Substitutions in a minibinder against an Albugo glutaredoxin domain

The target was a glutaredoxin domain-containing protein from Albugo.

Target sequence: MSKEFVENEIKVNPVVVFSKSYCPFCTKTKSLLAKHSAKHKVIELDLVQDGEAIQATLHEMTGQNTVPNIFIGGQFVGGNSDLQKLEKEGVLVEKLKACGAI

Starting minibinder sequence: SDDEDIAEAMAEVLEVLEDPDATEAEIQERTDKVASRFIKRIKARVRREGGGNEERAKKRIRRIARKLNIQMMELLEELKARKALKEEEDD

Co-folded model of the target and the binder:
Amino acid sequence: MSKEFVENEIKVNPVVVFSKSYCPFCTKTKSLLAKHSAKHKVIELDLVQDGEAIQATLHEMTGQNTVPNIFIGGQFVGGNSDLQKLEKEGVLVEKLKACGAI
Amino acid sequence: SDDEDIAEAMAEVLEVLEDPDATEAEIQERTDKVASRFIKRIKARVRREGGGNEERAKKRIRRIARKLNIQMMELLEELKARKALKEEEDD
């Protein structure tokens, strides 16, 4: 089931980015995480078999139907603008350290 | 060719971006729909042409997606620059 897959990925990875390979905002998210050398797993929904089902599950779980869809330490962050806001507020590094991503 | 396919997708993306009444969220949603439809079509074509070689198909699809991503990133930067100039003229 897609829900079990999503919940497991969020549980076992410090940061999970549900992404689409062509998406500029997903690229900005990945670049920010790479800038901090954060361990993160990327799931490219447009390239995987069950991507549409996974995205529908994410919508049910979070209310967000867009990518990137970002989890840090098992907690929903939102999209790229939400991640950039955490960086601007100076709290992103703390969240990444707390979950072991850095 | 892959470049001609990408150019066709980018022409559709540009039409979405030229809508003066669209919000940023609507633009993002519409460009995602265009790009998703394009990627789905490319996946089907590449698998048909690749004779069942899954690894080769994945590699080509990723390359095409990367080229599309680069062009979409460049277009978004151009639009940010145009918006900044317009705000100077209006304010």

None of these binders was made or assayed, and all structures and binding effects are predictions.

The first mutant carried A65I, in helix 3 of the binder, where Ala65 only grazed the target's Ser21 and Tyr22. Predicted binding after the substitution was about the same, and the starting design remained the incumbent. Isoleucine rested against both target residues, but the binder's Leu68 lost touch with Tyr22, so gains and losses may have cancelled.

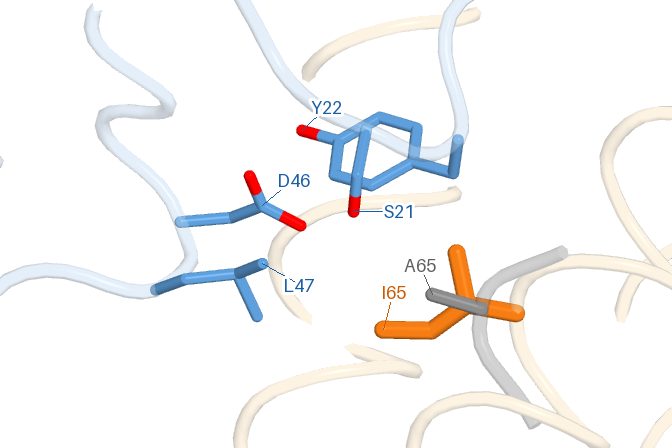
A65I is shown with the old side chain in gray, the new one in orange, and target residues Ser21, Tyr22, Asp46 and Leu47 in blue. These views use one predicted model apiece and draw its polar contacts as dashes; the description keeps to bonds found in a majority of the models.

N69Y replaced a helix 3 asparagine that lay against the target's Tyr22 and hydrogen-bonded to Thr27 and the backbone of Tyr22 and Cys23. It left the binder's predicted hold far looser than the incumbent's and was discarded. The mutant could not be placed reliably on the target. A bulky aromatic ring probably did not fit so close to the target backbone.

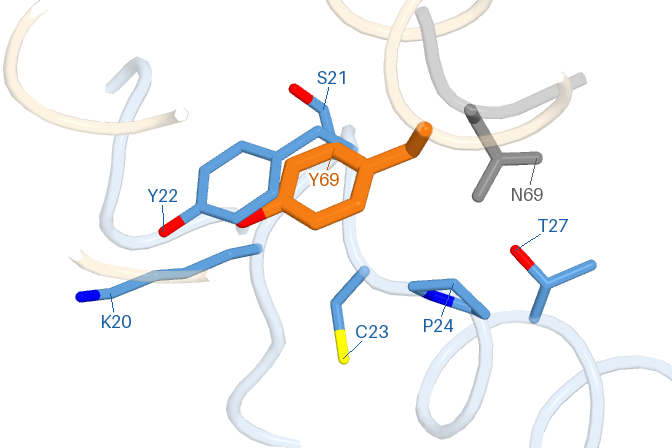
The N69Y mutant is laid onto the earlier design's pose, near target residues Tyr22, Cys23, Pro24 and Thr27.

I39V shortened a helix 2 side chain that touched the target's Tyr22 and Asp46. Relative to the incumbent, the modelled interaction was neither appreciably stronger nor weaker, and isoleucine stayed. Valine kept the contact with Tyr22 but no longer reached Asp46, which suggests that this second contact was worth little.

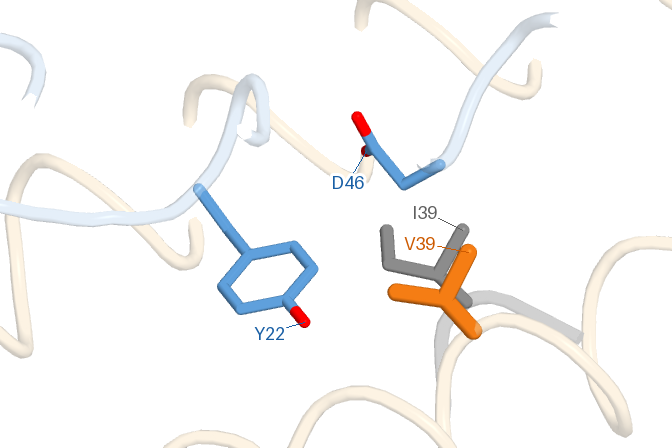
I39V is shown beside target residues Tyr22 and Asp46.

Q28E exchanged an amide for a carboxylate in helix 2, where the binder's Gln28 leaned on the target's Phe25. The mutant's computed affinity came out far ahead, and it became the incumbent. Glu28 retained Phe25 and also met the target's Asn80 and Ser81, hydrogen-bonding to the former and to the backbone of the latter. Nearby, the binder's Glu29 and Asp32 settled against target Thr66, and its Thr31 against Phe25. A carboxylate is a strong hydrogen-bond acceptor, and here it probably anchored this whole stretch of helix 2.

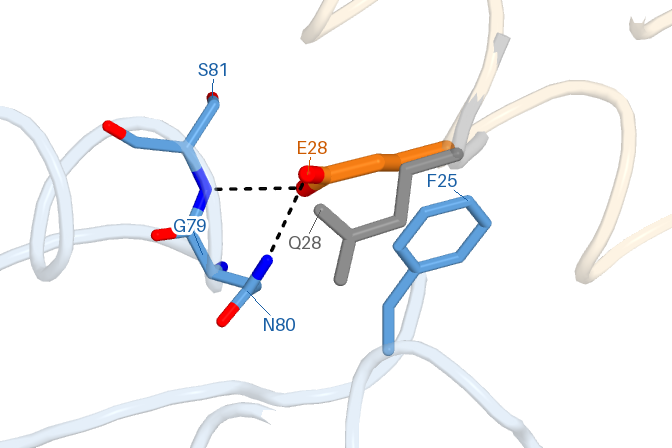
Q28E is shown with the old binder laid onto the new pose, near target residues Phe25, Gly79, Asn80 and Ser81.

N69L put a nonpolar side chain in place of the helix 3 asparagine that hydrogen-bonded to the target's Tyr22, Cys23 and Thr27. Binding was predicted to be stronger, and the substitution joined Q28E in the incumbent. Leucine gave up those bonds and lay against the rings of the target's Tyr22 and Pro24. Being close to asparagine in shape and much smaller than tyrosine, it probably covered these rings without crowding them or paying to strip water from an amide.

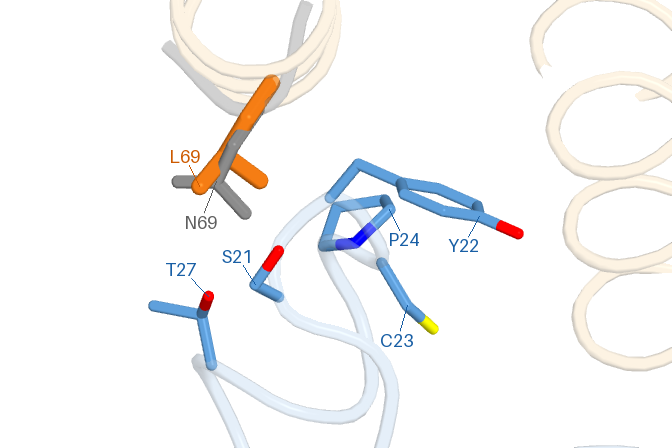
N69L is shown among target residues Ser21, Tyr22, Cys23, Pro24 and Thr27.

S36D altered a helix 2 serine that by then hydrogen-bonded to the target's Lys20 and Tyr22. The expected hold on the target stayed much as it was, and the substitution was not kept. Aspartate formed a salt bridge with Lys20 and preserved the bond to Tyr22. The ion pair may have repaid little more than the cost of desolvating its charges.

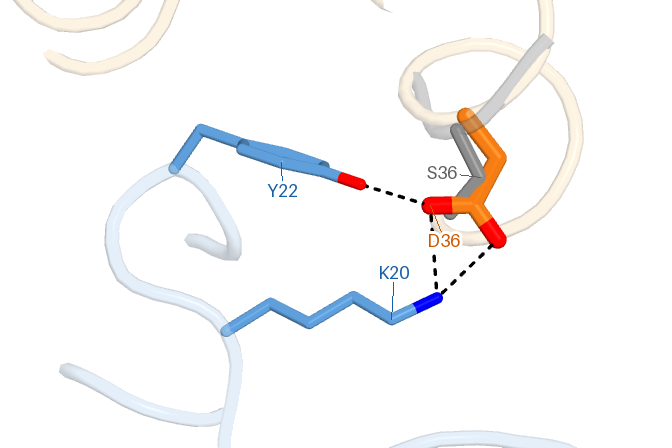
S36D is shown with target residues Lys20 and Tyr22.

D32S changed the residue one turn earlier, where the binder's Asp32 touched the target's Thr66 and hydrogen-bonded to the backbone of Val67. It made the computed interaction far weaker than the incumbent's, so aspartate was retained. Serine merely brushed the target's Cys23 and Val67, and the binder's Ser36 lost its bond to target Lys20. Serine was probably too short to reach the backbone and steady the neighbouring contacts.

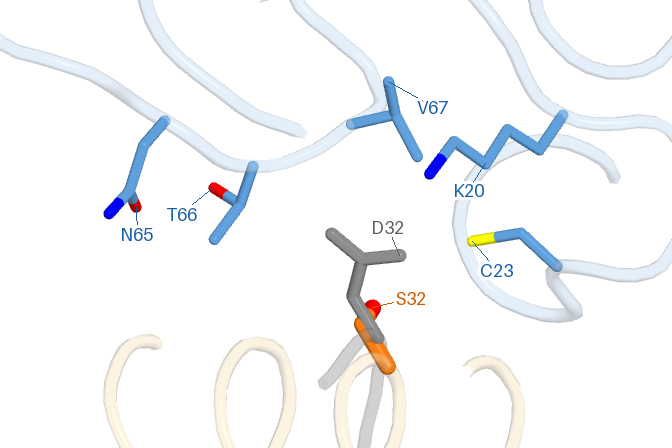
D32S is shown near target residues Lys20, Cys23, Thr66 and Val67.

E29R reversed the charge of a helix 2 residue resting on the target's Thr66. Set against the incumbent, the mutant came out roughly even in predicted affinity and was not carried forward. Arginine rested on Thr66 as well, suggesting that this contact depended little on charge.

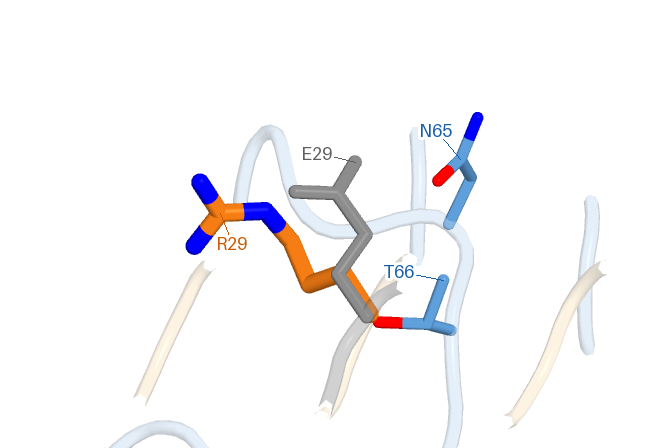
E29R is shown beside target residues Asn65 and Thr66.

A35Q lengthened a helix 2 side chain whose methyl group sat against the target's Tyr22. Modelled binding was weaker, and alanine stayed. Glutamine still touched Tyr22 and added a hydrogen bond to its backbone, while the binder's Thr31 parted from target Pro24. The new bond apparently did not make up for accommodating a larger, polar group where the proteins approached closely.

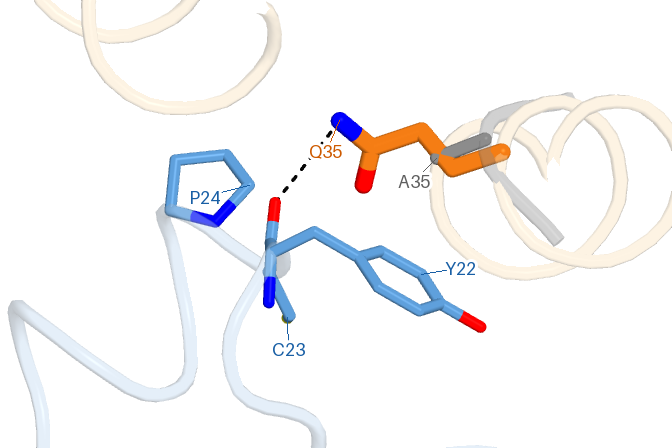
A35Q is shown with target residues Tyr22, Cys23 and Pro24.

L68F introduced an aromatic ring in helix 3, where the incumbent's Leu68 had no lasting contact with the target. It left the predicted hold far looser and was dropped. Phenylalanine only skimmed the target's Tyr22, while the binder's Ser36 lost its bond to that residue and its Thr31 and Lys33 each lost a contact. The ring may have disturbed the fit between the binder's helices, since all these losses lay in helix 2.

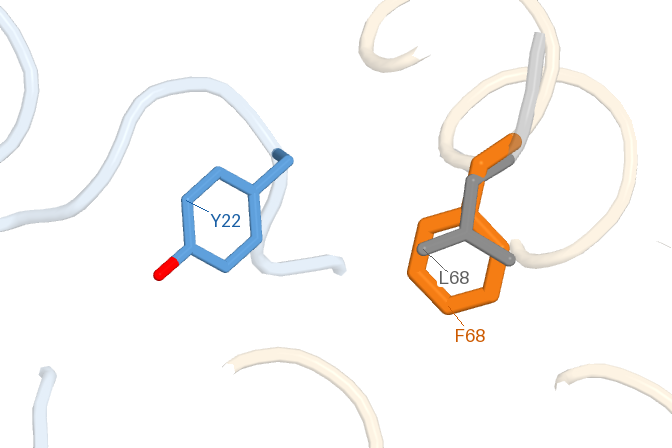
L68F is shown near target residue Tyr22.

L76M replaced a helix 3 leucine that covered the target's Pro24 and Phe25. The computed interaction became neither clearly stronger nor weaker, and the incumbent stood. Methionine kept both contacts and reached the target's Lys28, while the binder's Met73 drew away from target Thr27. Either nonpolar side chain seemed adequate for this patch.

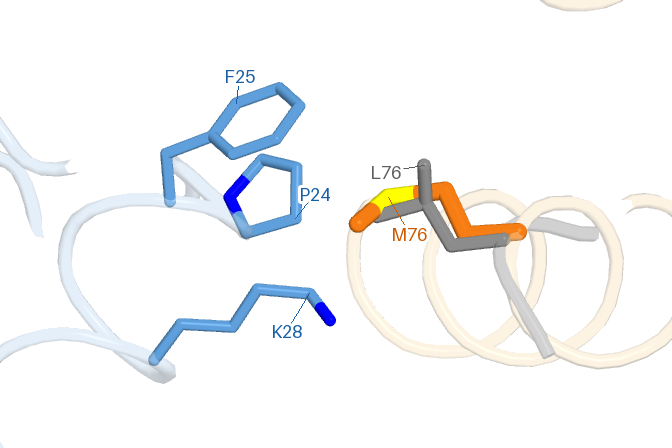
L76M is shown with target residues Pro24, Phe25 and Lys28.

L69V trimmed the helix 3 leucine that lay against the target's Tyr22 and Pro24. The mutant's expected affinity fell far behind the incumbent's, and leucine was kept. Valine touched the same residues, so the contacts alone did not explain the size of the loss. Its shorter, beta-branched side chain may have filled the space less well, and it is also less favorable in a helix.

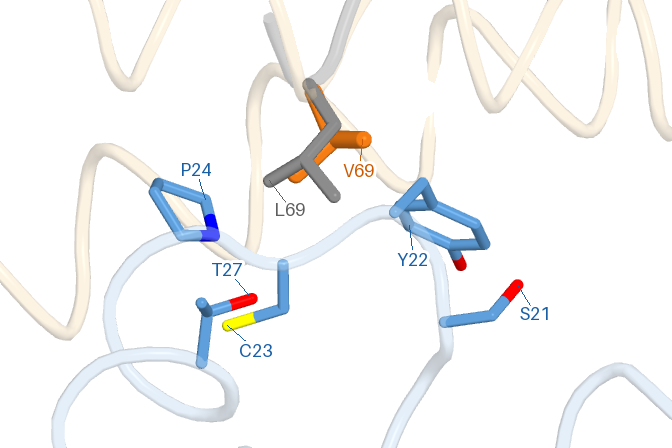
L69V is shown among target residues Tyr22, Cys23, Pro24 and Thr27.

E28I placed a hydrocarbon side chain in helix 2, where the binder's Glu28 touched the target's Phe25 and hydrogen-bonded to Asn80 and Ser81. Predicted binding was far weaker, and glutamate remained. No dependable bound arrangement emerged for the mutant. Isoleucine's side chain cannot form hydrogen bonds, and together with the glutamine result this suggested a site that favored a charged acceptor.

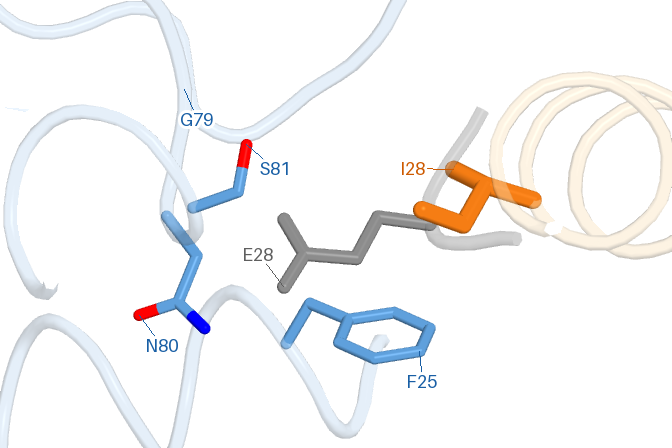
E28I is shown with target residues Phe25, Gly79, Asn80 and Ser81.

I39S put a small polar residue in helix 2, where Ile39 leaned on the target's Tyr22. The modelled hold became far looser than the incumbent's, and the mutant was set aside. Serine still touched Tyr22, but contacts shifted elsewhere, with the binder's Leu76 leaving target Phe25. Since valine had been tolerated, the position probably needed some nonpolar bulk against the ring.

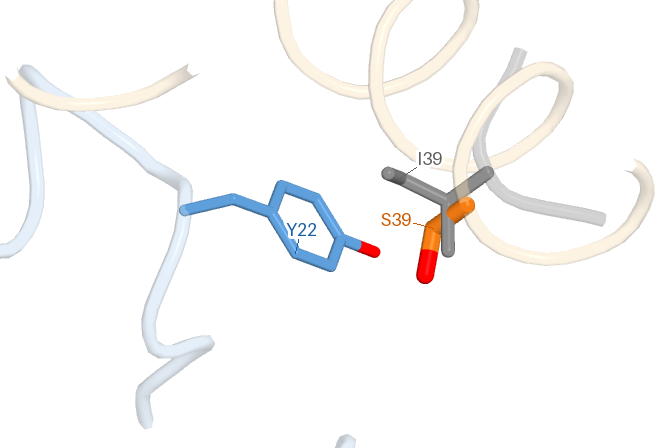
I39S is shown beside target residue Tyr22.

A65K brought a long, positively charged side chain to helix 3, where Ala65 now rested on the target's Tyr22. It made the predicted interaction stronger, and the mutant became the incumbent. Lysine kept the contact with Tyr22 and formed a salt bridge with the target's Asp46. Isoleucine had added bulk here without benefit, albeit in the starting design, so the charge pair was the likely source of the gain.

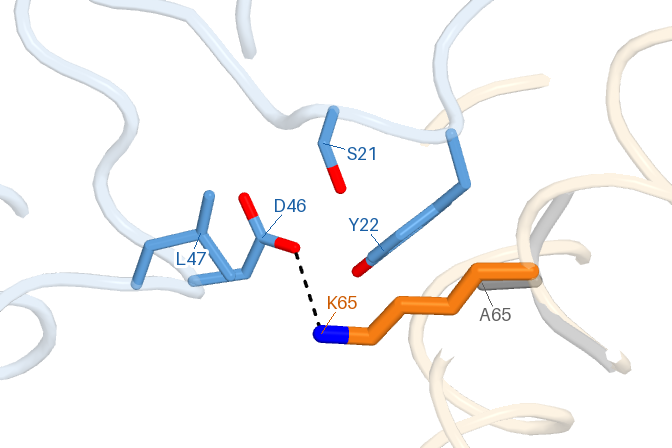
A65K is shown with target residues Ser21, Tyr22, Asp46 and Leu47.

K80E reversed a charge in helix 3. The binder's Lys80 had been near the target's Lys28 in the starting design but made no persistent contact in the incumbent. Computed affinity came out about even, and the substitution was not adopted. Glutamate formed a salt bridge with Lys28, perhaps too exposed to water to contribute much.

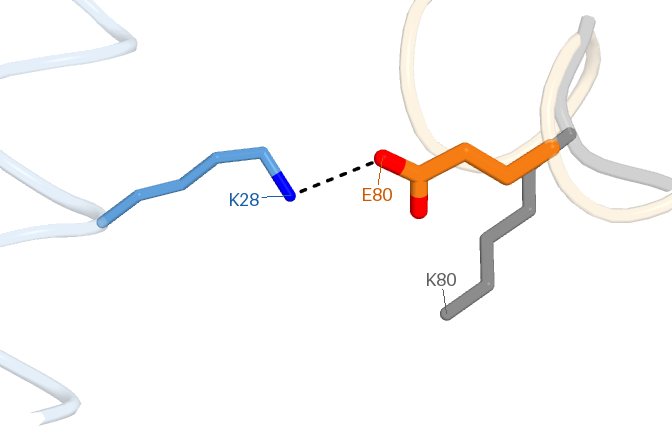
K80E is shown beside target residue Lys28.

The best design combined Q28E, N69L and A65K. It was predicted to bind far better than the starting design, and its interface was modelled with confidence.

Final sequence: SDDEDIAEAMAEVLEVLEDPDATEAEIEERTDKVASRFIKRIKARVRREGGGNEERAKKRIRRIKRKLLIQMMELLEELKARKALKEEEDD

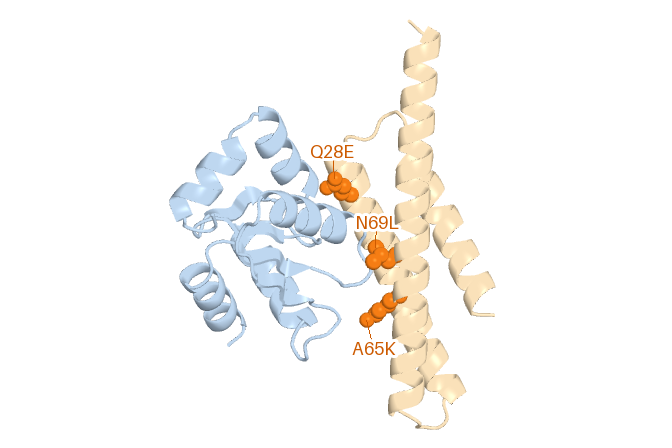
The whole final complex is shown with the target in pale blue, the binder in pale orange, and the side chains that differ from the start as orange spheres.

The predictions favored a binder that covered the target's Tyr22, Pro24 and Phe25 with well-fitted nonpolar side chains and placed polar anchors around them. In helix 2, the anchors were glutamate at position 28, for the target's Asn80 and Ser81, and aspartate at 32, for the backbone of target Val67. In helix 3, lysine at 65 paired with the target's Asp46. Against the target's rings, the preferred binder residues were alanine at 35, isoleucine or valine at 39, leucine at 69, and leucine or methionine at 76. The binder's Met72 and Met73 also touched Pro24 but were never varied.

The predictions disfavored removing the carboxylate at binder position 28 or 32, placing an aromatic ring at 68 or 69, shortening 69 to valine, and putting glutamine at 35 or serine at 39. New salt bridges from positions 36 and 80 and a charge reversal at 29 made little predicted difference, so an added contact was not in itself a reason to expect tighter binding.